# Mutating a nanobody against an Acrobeloides nanus HMG box protein

Target, the HMG box domain-containing protein from Acrobeloides nanus: MVRVKFVATNKNDSSTPGTSQLKLISKKPLPPKGAYKYWYDEHYKENFQHAQMIRKTKDNWDAYFAKRCQHLYERLKPEEKAKYKKLAEDDMARFLKEHAAFQKEQEQKEQDITNTEKNE

Starting nanobody, numbered sequentially along the chain: QVKLEESGGGLVQAGGSLRLSCAASGSISSIYTMGWFRQAPGKEREFVADIIVKYGTTYYADSVKGRFTIYRDNYKNTVYLQMNSLKPEDTAVYYCNAFVPRQGRLYWGQGTQVTVSS

Computed backbone of the complex, before any changes:
């Protein structure tokens, strides 16, 4: 996934008021963040610190830690998951709105290019 | 500032059951996990099971899944390890532990011996 950033024109000479046409192409939106990822990030420090203190070997560390965290999340009670599911729903709504705006800007960009090519 | 006291070890025949207990005292409100490790003679200490106090969620070593159950008494700061279908290879000293993230510290109990005869 490619993110296109609008870089503020600190320099300015941006005395140019005249880019009133299209705004810069909007960034491709960040992917939606899921409920597990919200829980994982909230508890990352204590889960990671604990795992480092109790596991003696470092081989397959990433697989071990991922398996442990996923298992612990999956076993949460429904009421404990509800907070994270709500966060994920809200982020999906953010993503859908941003994605629609991004697609409209890409369609306008394509139409503008096509019109320019026709006029030679 | 956290003290852990294990009990419930003993001698049991293969196929039998034991329940270990671990009582926590002291500054217990900061405990994030409680759990069990074991150490057989000549071997390194190995993870058995733990429980996240806040959520009650559990995690088991593959070697004990389906045979051992960790659970916590909500009214006492006591964690239990129910050990069923015991095998001679489960023979070890079993240690309770507690992790306190704010202190960055693991606390350990004194250990309780479990011996499974064939």
């Amino acid at each position: 996934m490619v993110r296109v950033k609008f870089v503020a024109t600190n320099k300015n000479d941006s005395s140019t008021p005249g880019t009133s046409q299209l705004k810069l192409i909007s960034k491709k939106p960040l992917p939606p963040k899921g409920a597990y990822k919200y829980w994982y990030d909230e508890h990352y420090k204590e889960n990671f610190q604990h795992a480092q203190m109790i596991r003696k070997t470092k081989d397959n560390w990433d697989a071990y830690f991922a398996k442990r965290c996923q298992h612990l999340y999956e076993r949460l009670k429904p009421e404990e998951k509800a907070k994270y599911k709500k966060l994920a729903e809200d982020d999906m709504a953010r993503f859908l709105k941003e994605h629609a705006a991004f697609q409209k800007e890409q369609e306008q960009k394509e139409q503008d290019i096509t019109n320019t090519e026709k006029n030679e | 500032q956290v003290k852990l006291e294990e009990s419930g070890g003993g001698l049991v025949q293969a196929g039998g059951s034991l329940r270990l207990s671990c009582a926590a005292s002291g500054s217990i409100s900061s405990i994030y996990t409680m759990g069990w490790f074991r150490q057989a003679p000549g071997k390194e200490r190995e993870f058995v099971a733990d429980i996240i106090v806040k959520y009650g969620t559990t995690y088991y070593a593959d070697s004990v899944k389906g045979r051992f159950t960790i659970y916590r008494d909500n009214y006492k700061n006591t964690v239990y390890l129910q050990m069923n279908s015991l095998k001679p290879e489960d023979t070890a000293v079993y240690y309770c532990n507690a992790f306190v993230p704010r202190q960055g510290r693991l606390y350990w109990g004194q250990g309780t011996q479990v011996t499974v005869s064939s």

Every structure here is a prediction, and each verdict on binding was computed from those models rather than measured.

1. I52S/Y59L/G104H was predicted to weaken binding greatly relative to the starting nanobody, the first reference. In CDR2, I52 had rested against target L72 and Y59 against target R68 and H71, while G104 in CDR3 only grazed the target. The variant could not be placed reliably, perhaps because both CDR2 side chains had shrunk.

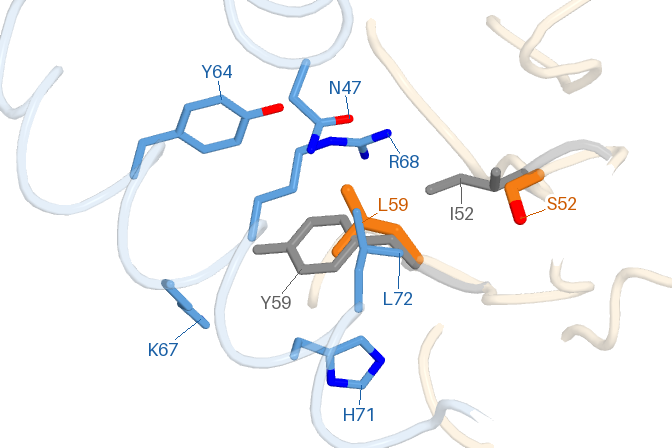
Y59L and I52S overlaid on the reference pose near target R68, H71 and L72, with old side chains in gray, new ones in orange and target residues in blue. The close-ups each come from a single predicted structure, whose polar contacts are dashed; the description keeps to bonds found in a majority of the models.

2. D50P/Y59S was strongly disfavored by the calculation, which found no convincing complex. D50 in CDR2 had formed a salt bridge with target R68, the same arginine that the nanobody's Y59 leaned on. Losing both the charge and the ring probably left that arginine without a good partner.

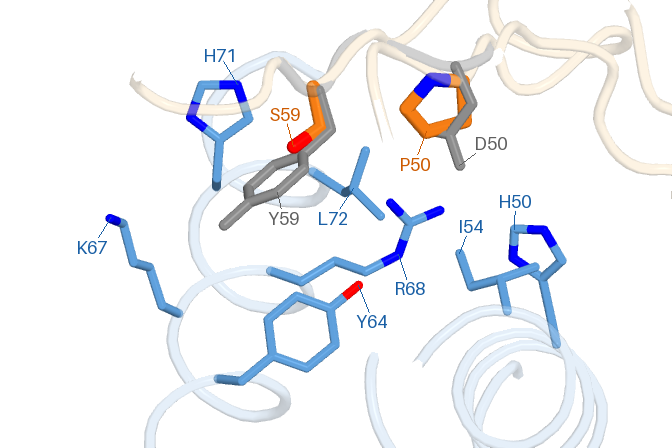
Y59S and D50P superimposed on the reference pose, beside target K67, R68 and H71.

3. Y55M/F99M/P101N had much lower predicted affinity and no dependable binding mode. Y55 in CDR2 had hydrogen-bonded to target H43 and touched target L76 and E80. In CDR3, F99 had spanned target E46, Q49, H50 and M53, and P101 had met target E46. Flexible methionines may be poor substitutes for such broad, rigid rings.

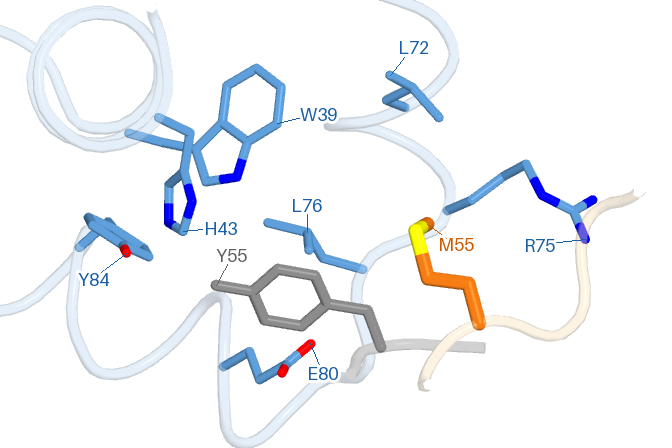
Y55M among target H43, L76 and E80.

4. V53T/T57I, both in CDR2, was predicted to weaken binding. Nanobody position 53 made no lasting contact before or after, while I57 added target L72 to threonine's contacts with target R75 and L76. Elsewhere, Y55 lost its hydrogen bond to target H43, Y32 its packing against target N47, and F99 its contact with target E46. Those losses may have outweighed the local gain.

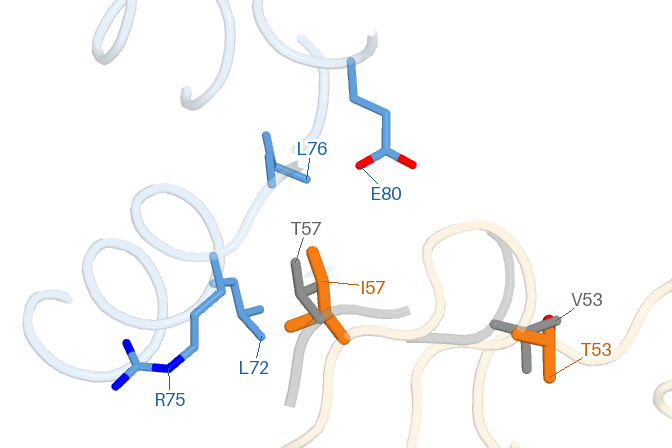
T57I and V53T, shown with target L72, R75 and L76.

5. With D50N/I52P/Y59R, predicted affinity fell sharply and the position of the nanobody became uncertain. Asparagine kept the size of D50 but lacked the charge that paired with target R68. Arginine at 59 would have added a positive charge near target K67 and R68, and proline may have strained CDR2.

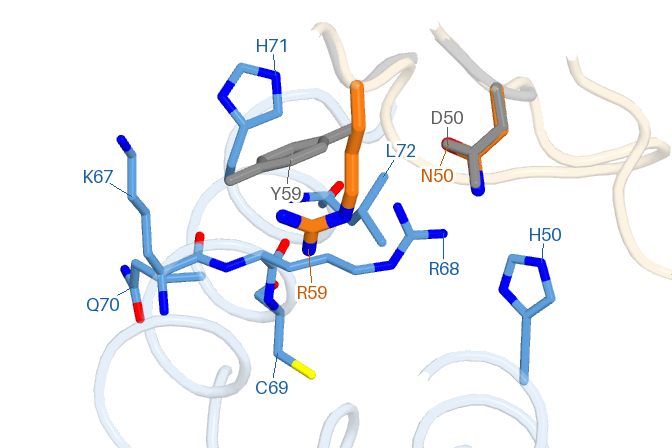
Y59R and D50N placed on the reference pose near target K67, R68 and H71.

6. D50I/Y55F was heavily disfavored, with no trustworthy pose. Isoleucine could not form a salt bridge with target R68, and phenylalanine kept the ring of Y55 without the hydroxyl available for hydrogen bonding. The lost charge was a plausible cause, though the two mutations could not be separated.

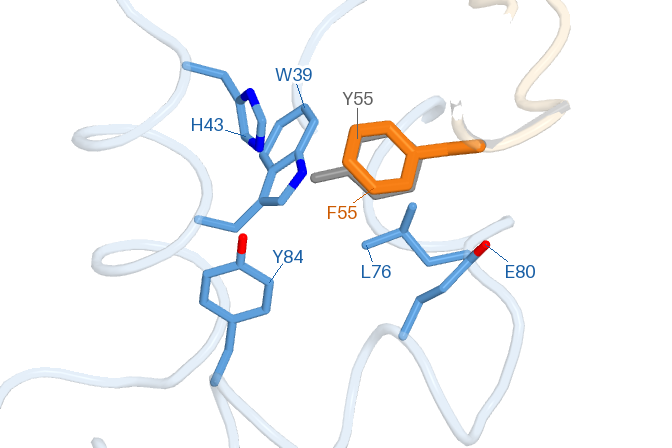
Y55F overlaid on the reference pose, next to target H43, L76 and E80.

7. Y32N/D50W/F99N was predicted to bind far more weakly, and the model settled on no clear arrangement. Y32 in CDR1 had lain against target E46 and N47, hydrogen-bonding to the latter. The variant stripped both that ring and F99 from one target helix, while putting a bulky, neutral tryptophan in place of the salt bridge.

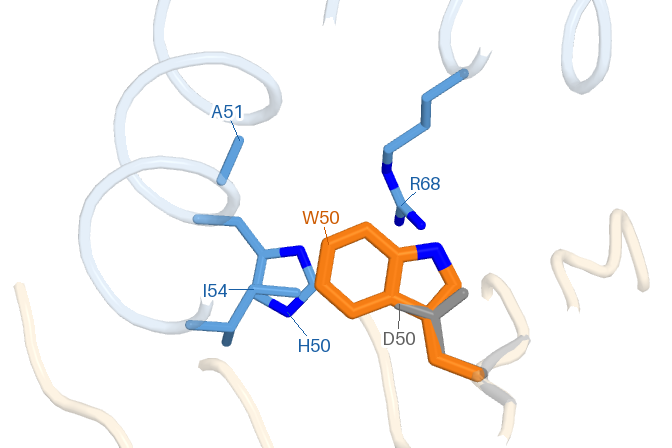
D50W superimposed on the reference pose, with target H50, I54 and R68.

8. For Y32A/T57E, the calculation gave much lower affinity and no reliable complex. Alanine could not reproduce the tyrosine's contacts with target E46 and N47. Glutamate at 57 might have paired with target R75, but it also brought a charge toward hydrophobic target L76.

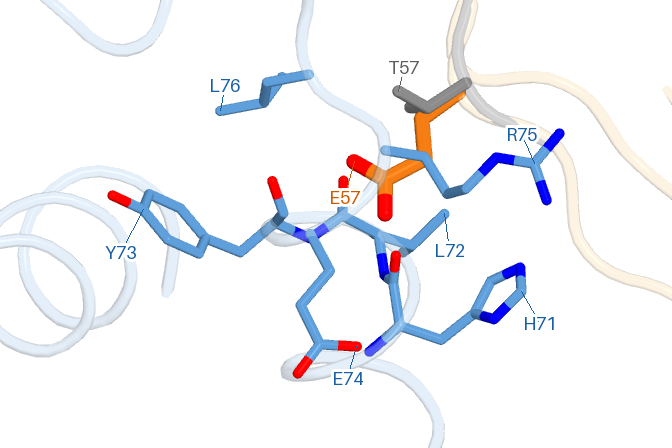
T57E set on the reference pose near target L72, R75 and L76.

9. Y55F/T57L/R105H was strongly disfavored and could not be positioned with confidence. The mutations looked mild: Y55 lost only its hydroxyl, leucine seemed compatible with target L76, and R105 in CDR3 had merely brushed target M53. The earlier contacts did not readily explain so large a drop.

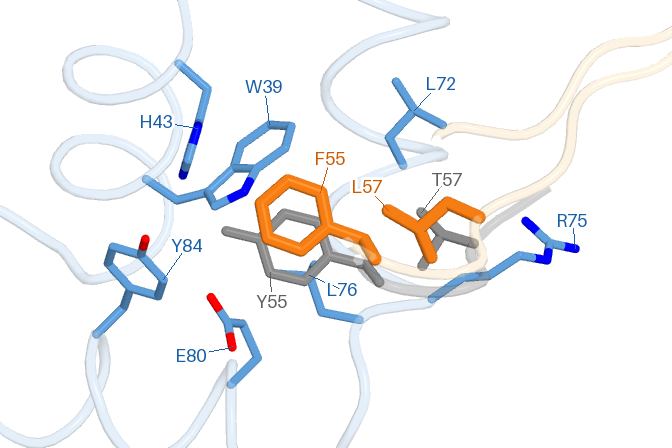
Y55F and T57L with target H43, R75, L76 and E80.

10. I52L/L106D was predicted to weaken binding severely, leaving no credible pose. Leucine was a conservative replacement for the isoleucine facing target L72. L106 in CDR3, however, had covered target M53 and I54, and a charged aspartate was probably a poor match for those hydrophobic side chains.

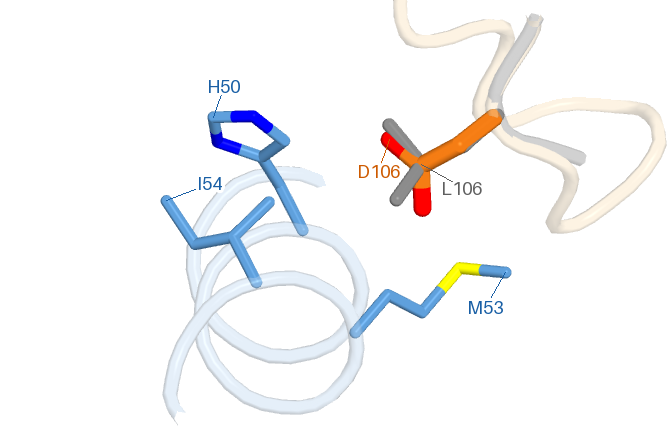
L106D overlaid on the reference pose, beside target H50, M53 and I54.

11. T33A/Y55H/R105N gave far lower predicted affinity and an unresolved binding mode. T33 in CDR1 had sat against target H50, and alanine offered less surface there. Histidine at 55 was shorter and more polar than tyrosine, so it may have struggled to reach target L76 and E80.

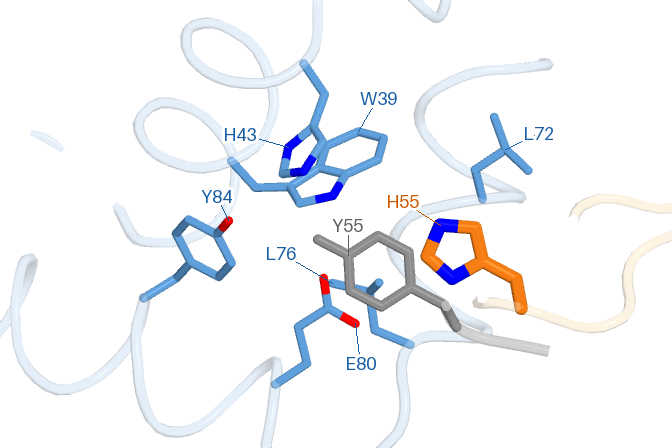
Y55H surrounded by target H43, L76 and E80.

12. T33I/G104N was predicted to strengthen binding greatly and became the reference. I33 met target H50 just as threonine had, and N104, like glycine, only skimmed target Q49 and M53. Isoleucine keeps threonine's branched shape with more nonpolar surface, so it may have fitted the histidine ring better. Still, the partners were unchanged, and neither mutation could be credited alone.

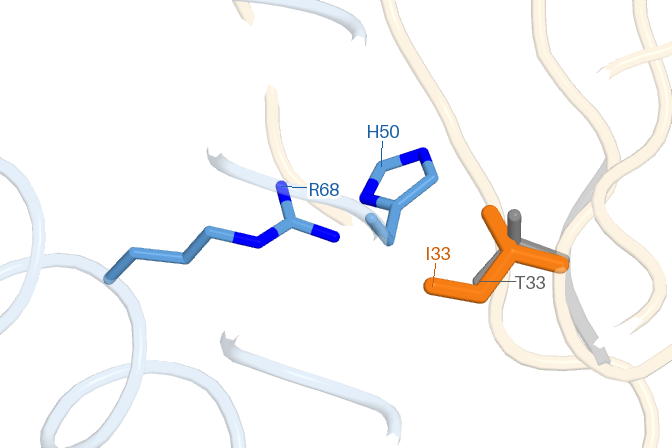
T33I with target H50 and R68.

13. Y55P/L106K was strongly disfavored against the new reference, and no well-defined complex emerged. Proline removed the ring that had reached target H43, L76 and E80, and restricted the CDR2 backbone. Lysine put a charge where L106 had touched target M53, probably another mismatch with that nonpolar neighbor.

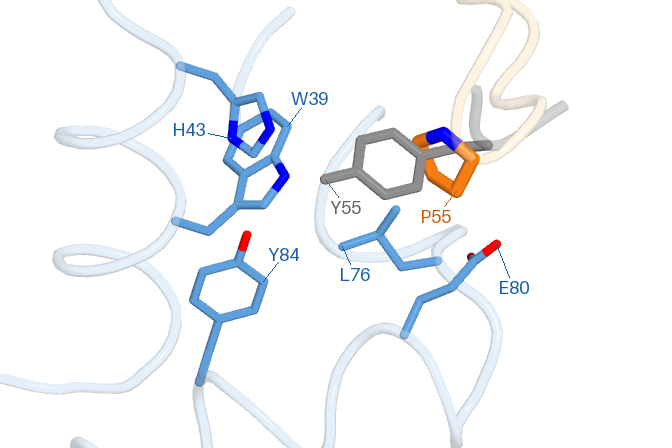
Y55P placed on the reference pose near target H43, L76 and E80.

14. D50Y/N104T had lower predicted affinity, and the nanobody moved to a different pose. Instead of the salt bridge to target R68, Y50 hydrogen-bonded to the backbone of target E89 and lay against target M92, A93 and L96. T104 made a backbone hydrogen bond with target H99. The move suggested that D50 had helped hold the nanobody at its original site.

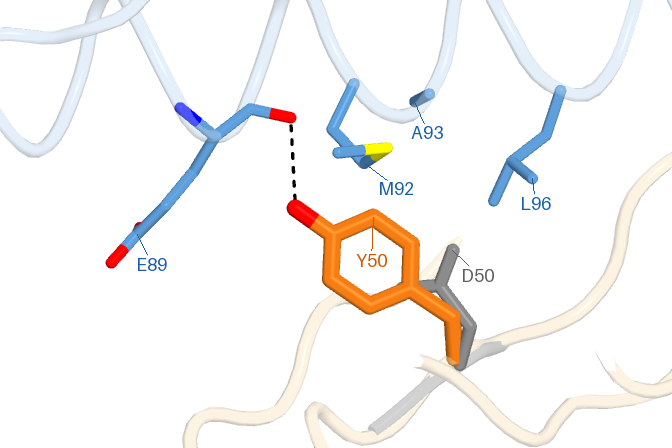
D50Y with target E89, M92, A93 and L96, the previous nanobody being overlaid on the new pose.

15. Y59L/F99P/N104P was predicted to weaken binding drastically, with no placement the model could support. It removed one aromatic ring from target R68 and H71 and another from the patch around target H50. Two added prolines may also have reshaped CDR3.

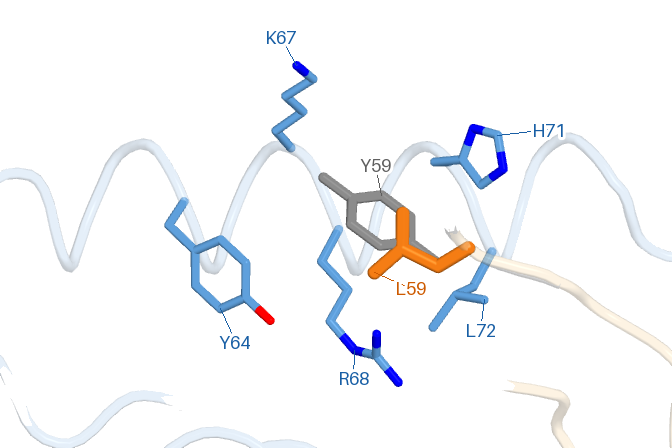
Y59L superimposed on the reference pose, next to target K67, R68 and H71.

16. Under I33V/D50E, predicted affinity dropped steeply and no firm pose remained. Valine offered target H50 one carbon fewer, while glutamate kept the charge facing target R68 but extended it by one carbon. The result hinted that precise length mattered at one or both positions.

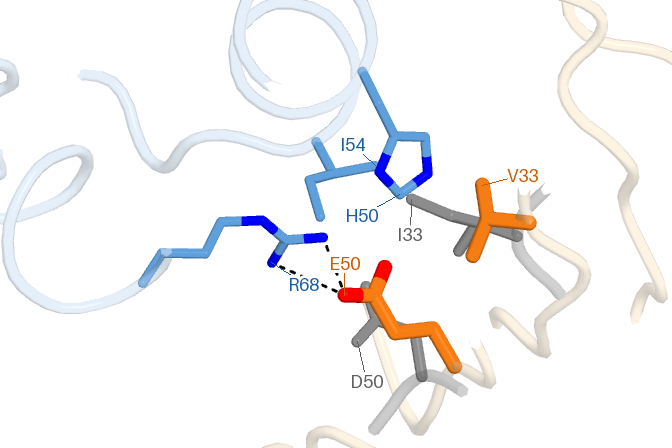
D50E and I33V with target H50, I54 and R68.

17. I52T/T57I/Y59W was favored by the calculation and became the reference, keeping T33I/G104N. W59 retained the tyrosine's contacts with target R68 and H71 and added target K67; a broad indole ring generally suits such long, positively charged side chains. I57 reached target L72 as well as R75 and L76, while T52 almost let go of that leucine. Nanobody K65 no longer sat close to the like-charged target K67, and Y55 lost both its hydrogen bond and its packing with target H43. Since T57I had also appeared in the disfavored variant 4, the gain probably depended on the accompanying mutations.

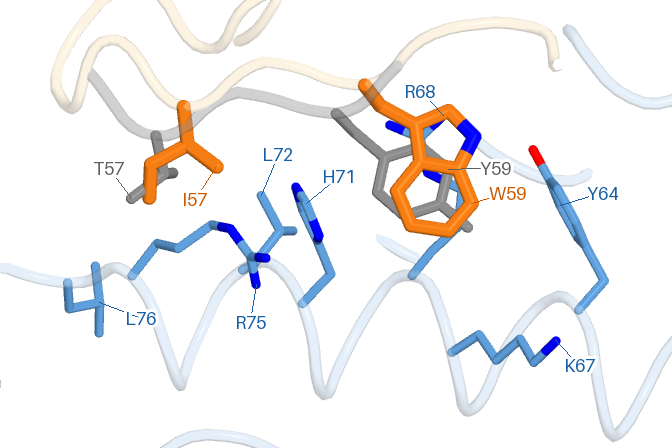
Y59W and T57I alongside target K67, R68, H71, L72, R75 and L76.

Variant 17 was the best overall. Carrying T33I/I52T/T57I/Y59W/G104N, it had a confidently modelled interface and much higher predicted affinity than the starting nanobody.

Final sequence: QVKLEESGGGLVQAGGSLRLSCAASGSISSIYIMGWFRQAPGKEREFVADITVKYGITWYADSVKGRFTIYRDNYKNTVYLQMNSLKPEDTAVYYCNAFVPRQNRLYWGQGTQVTVSS

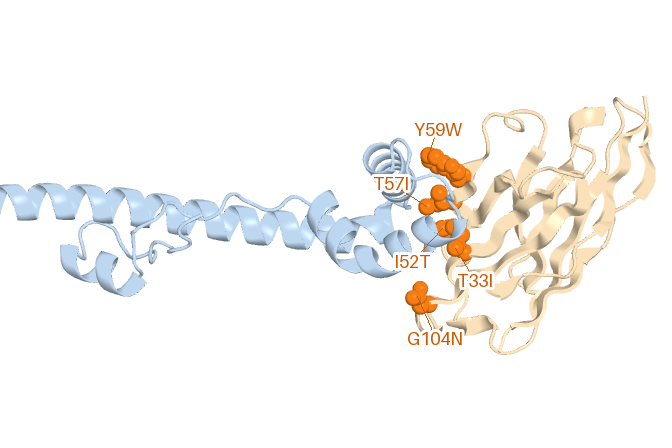
The whole final complex, with the target in pale blue, the nanobody in pale orange and side chains that differ from the start as orange spheres.

For this target, the predictions favored a nanobody covering two largely helical stretches, though every variant combined mutations, so single-position preferences remain inferences. Along the first, they favored aromatic Y32 against target E46 and N47, and F99 across target E46, Q49, H50 and M53. Nonpolar side chains completed that surface: I33 on target H50, P101 on target E46, L106 on target M53, and framework F37 and F47 on target I54. N104 ended up against target Q49.

Along the second stretch, the calculation favored short, acidic D50 opposite target R68 and a large aromatic at 59, with tryptophan covering target K67, R68 and H71. T58 supplied a backbone hydrogen bond to target H71. I57 lay across target L72, R75 and L76 in the best combination, and Y55 stayed against target L76 and E80, although its bond to target H43 proved dispensable.

The changes to avoid, as far as these predictions went, were replacing D50 (even with glutamate), replacing Y32, Y55 or F99, removing the ring at 59, charging position 106, or introducing prolines into CDR2 or CDR3. Every variant containing one of them was disfavored.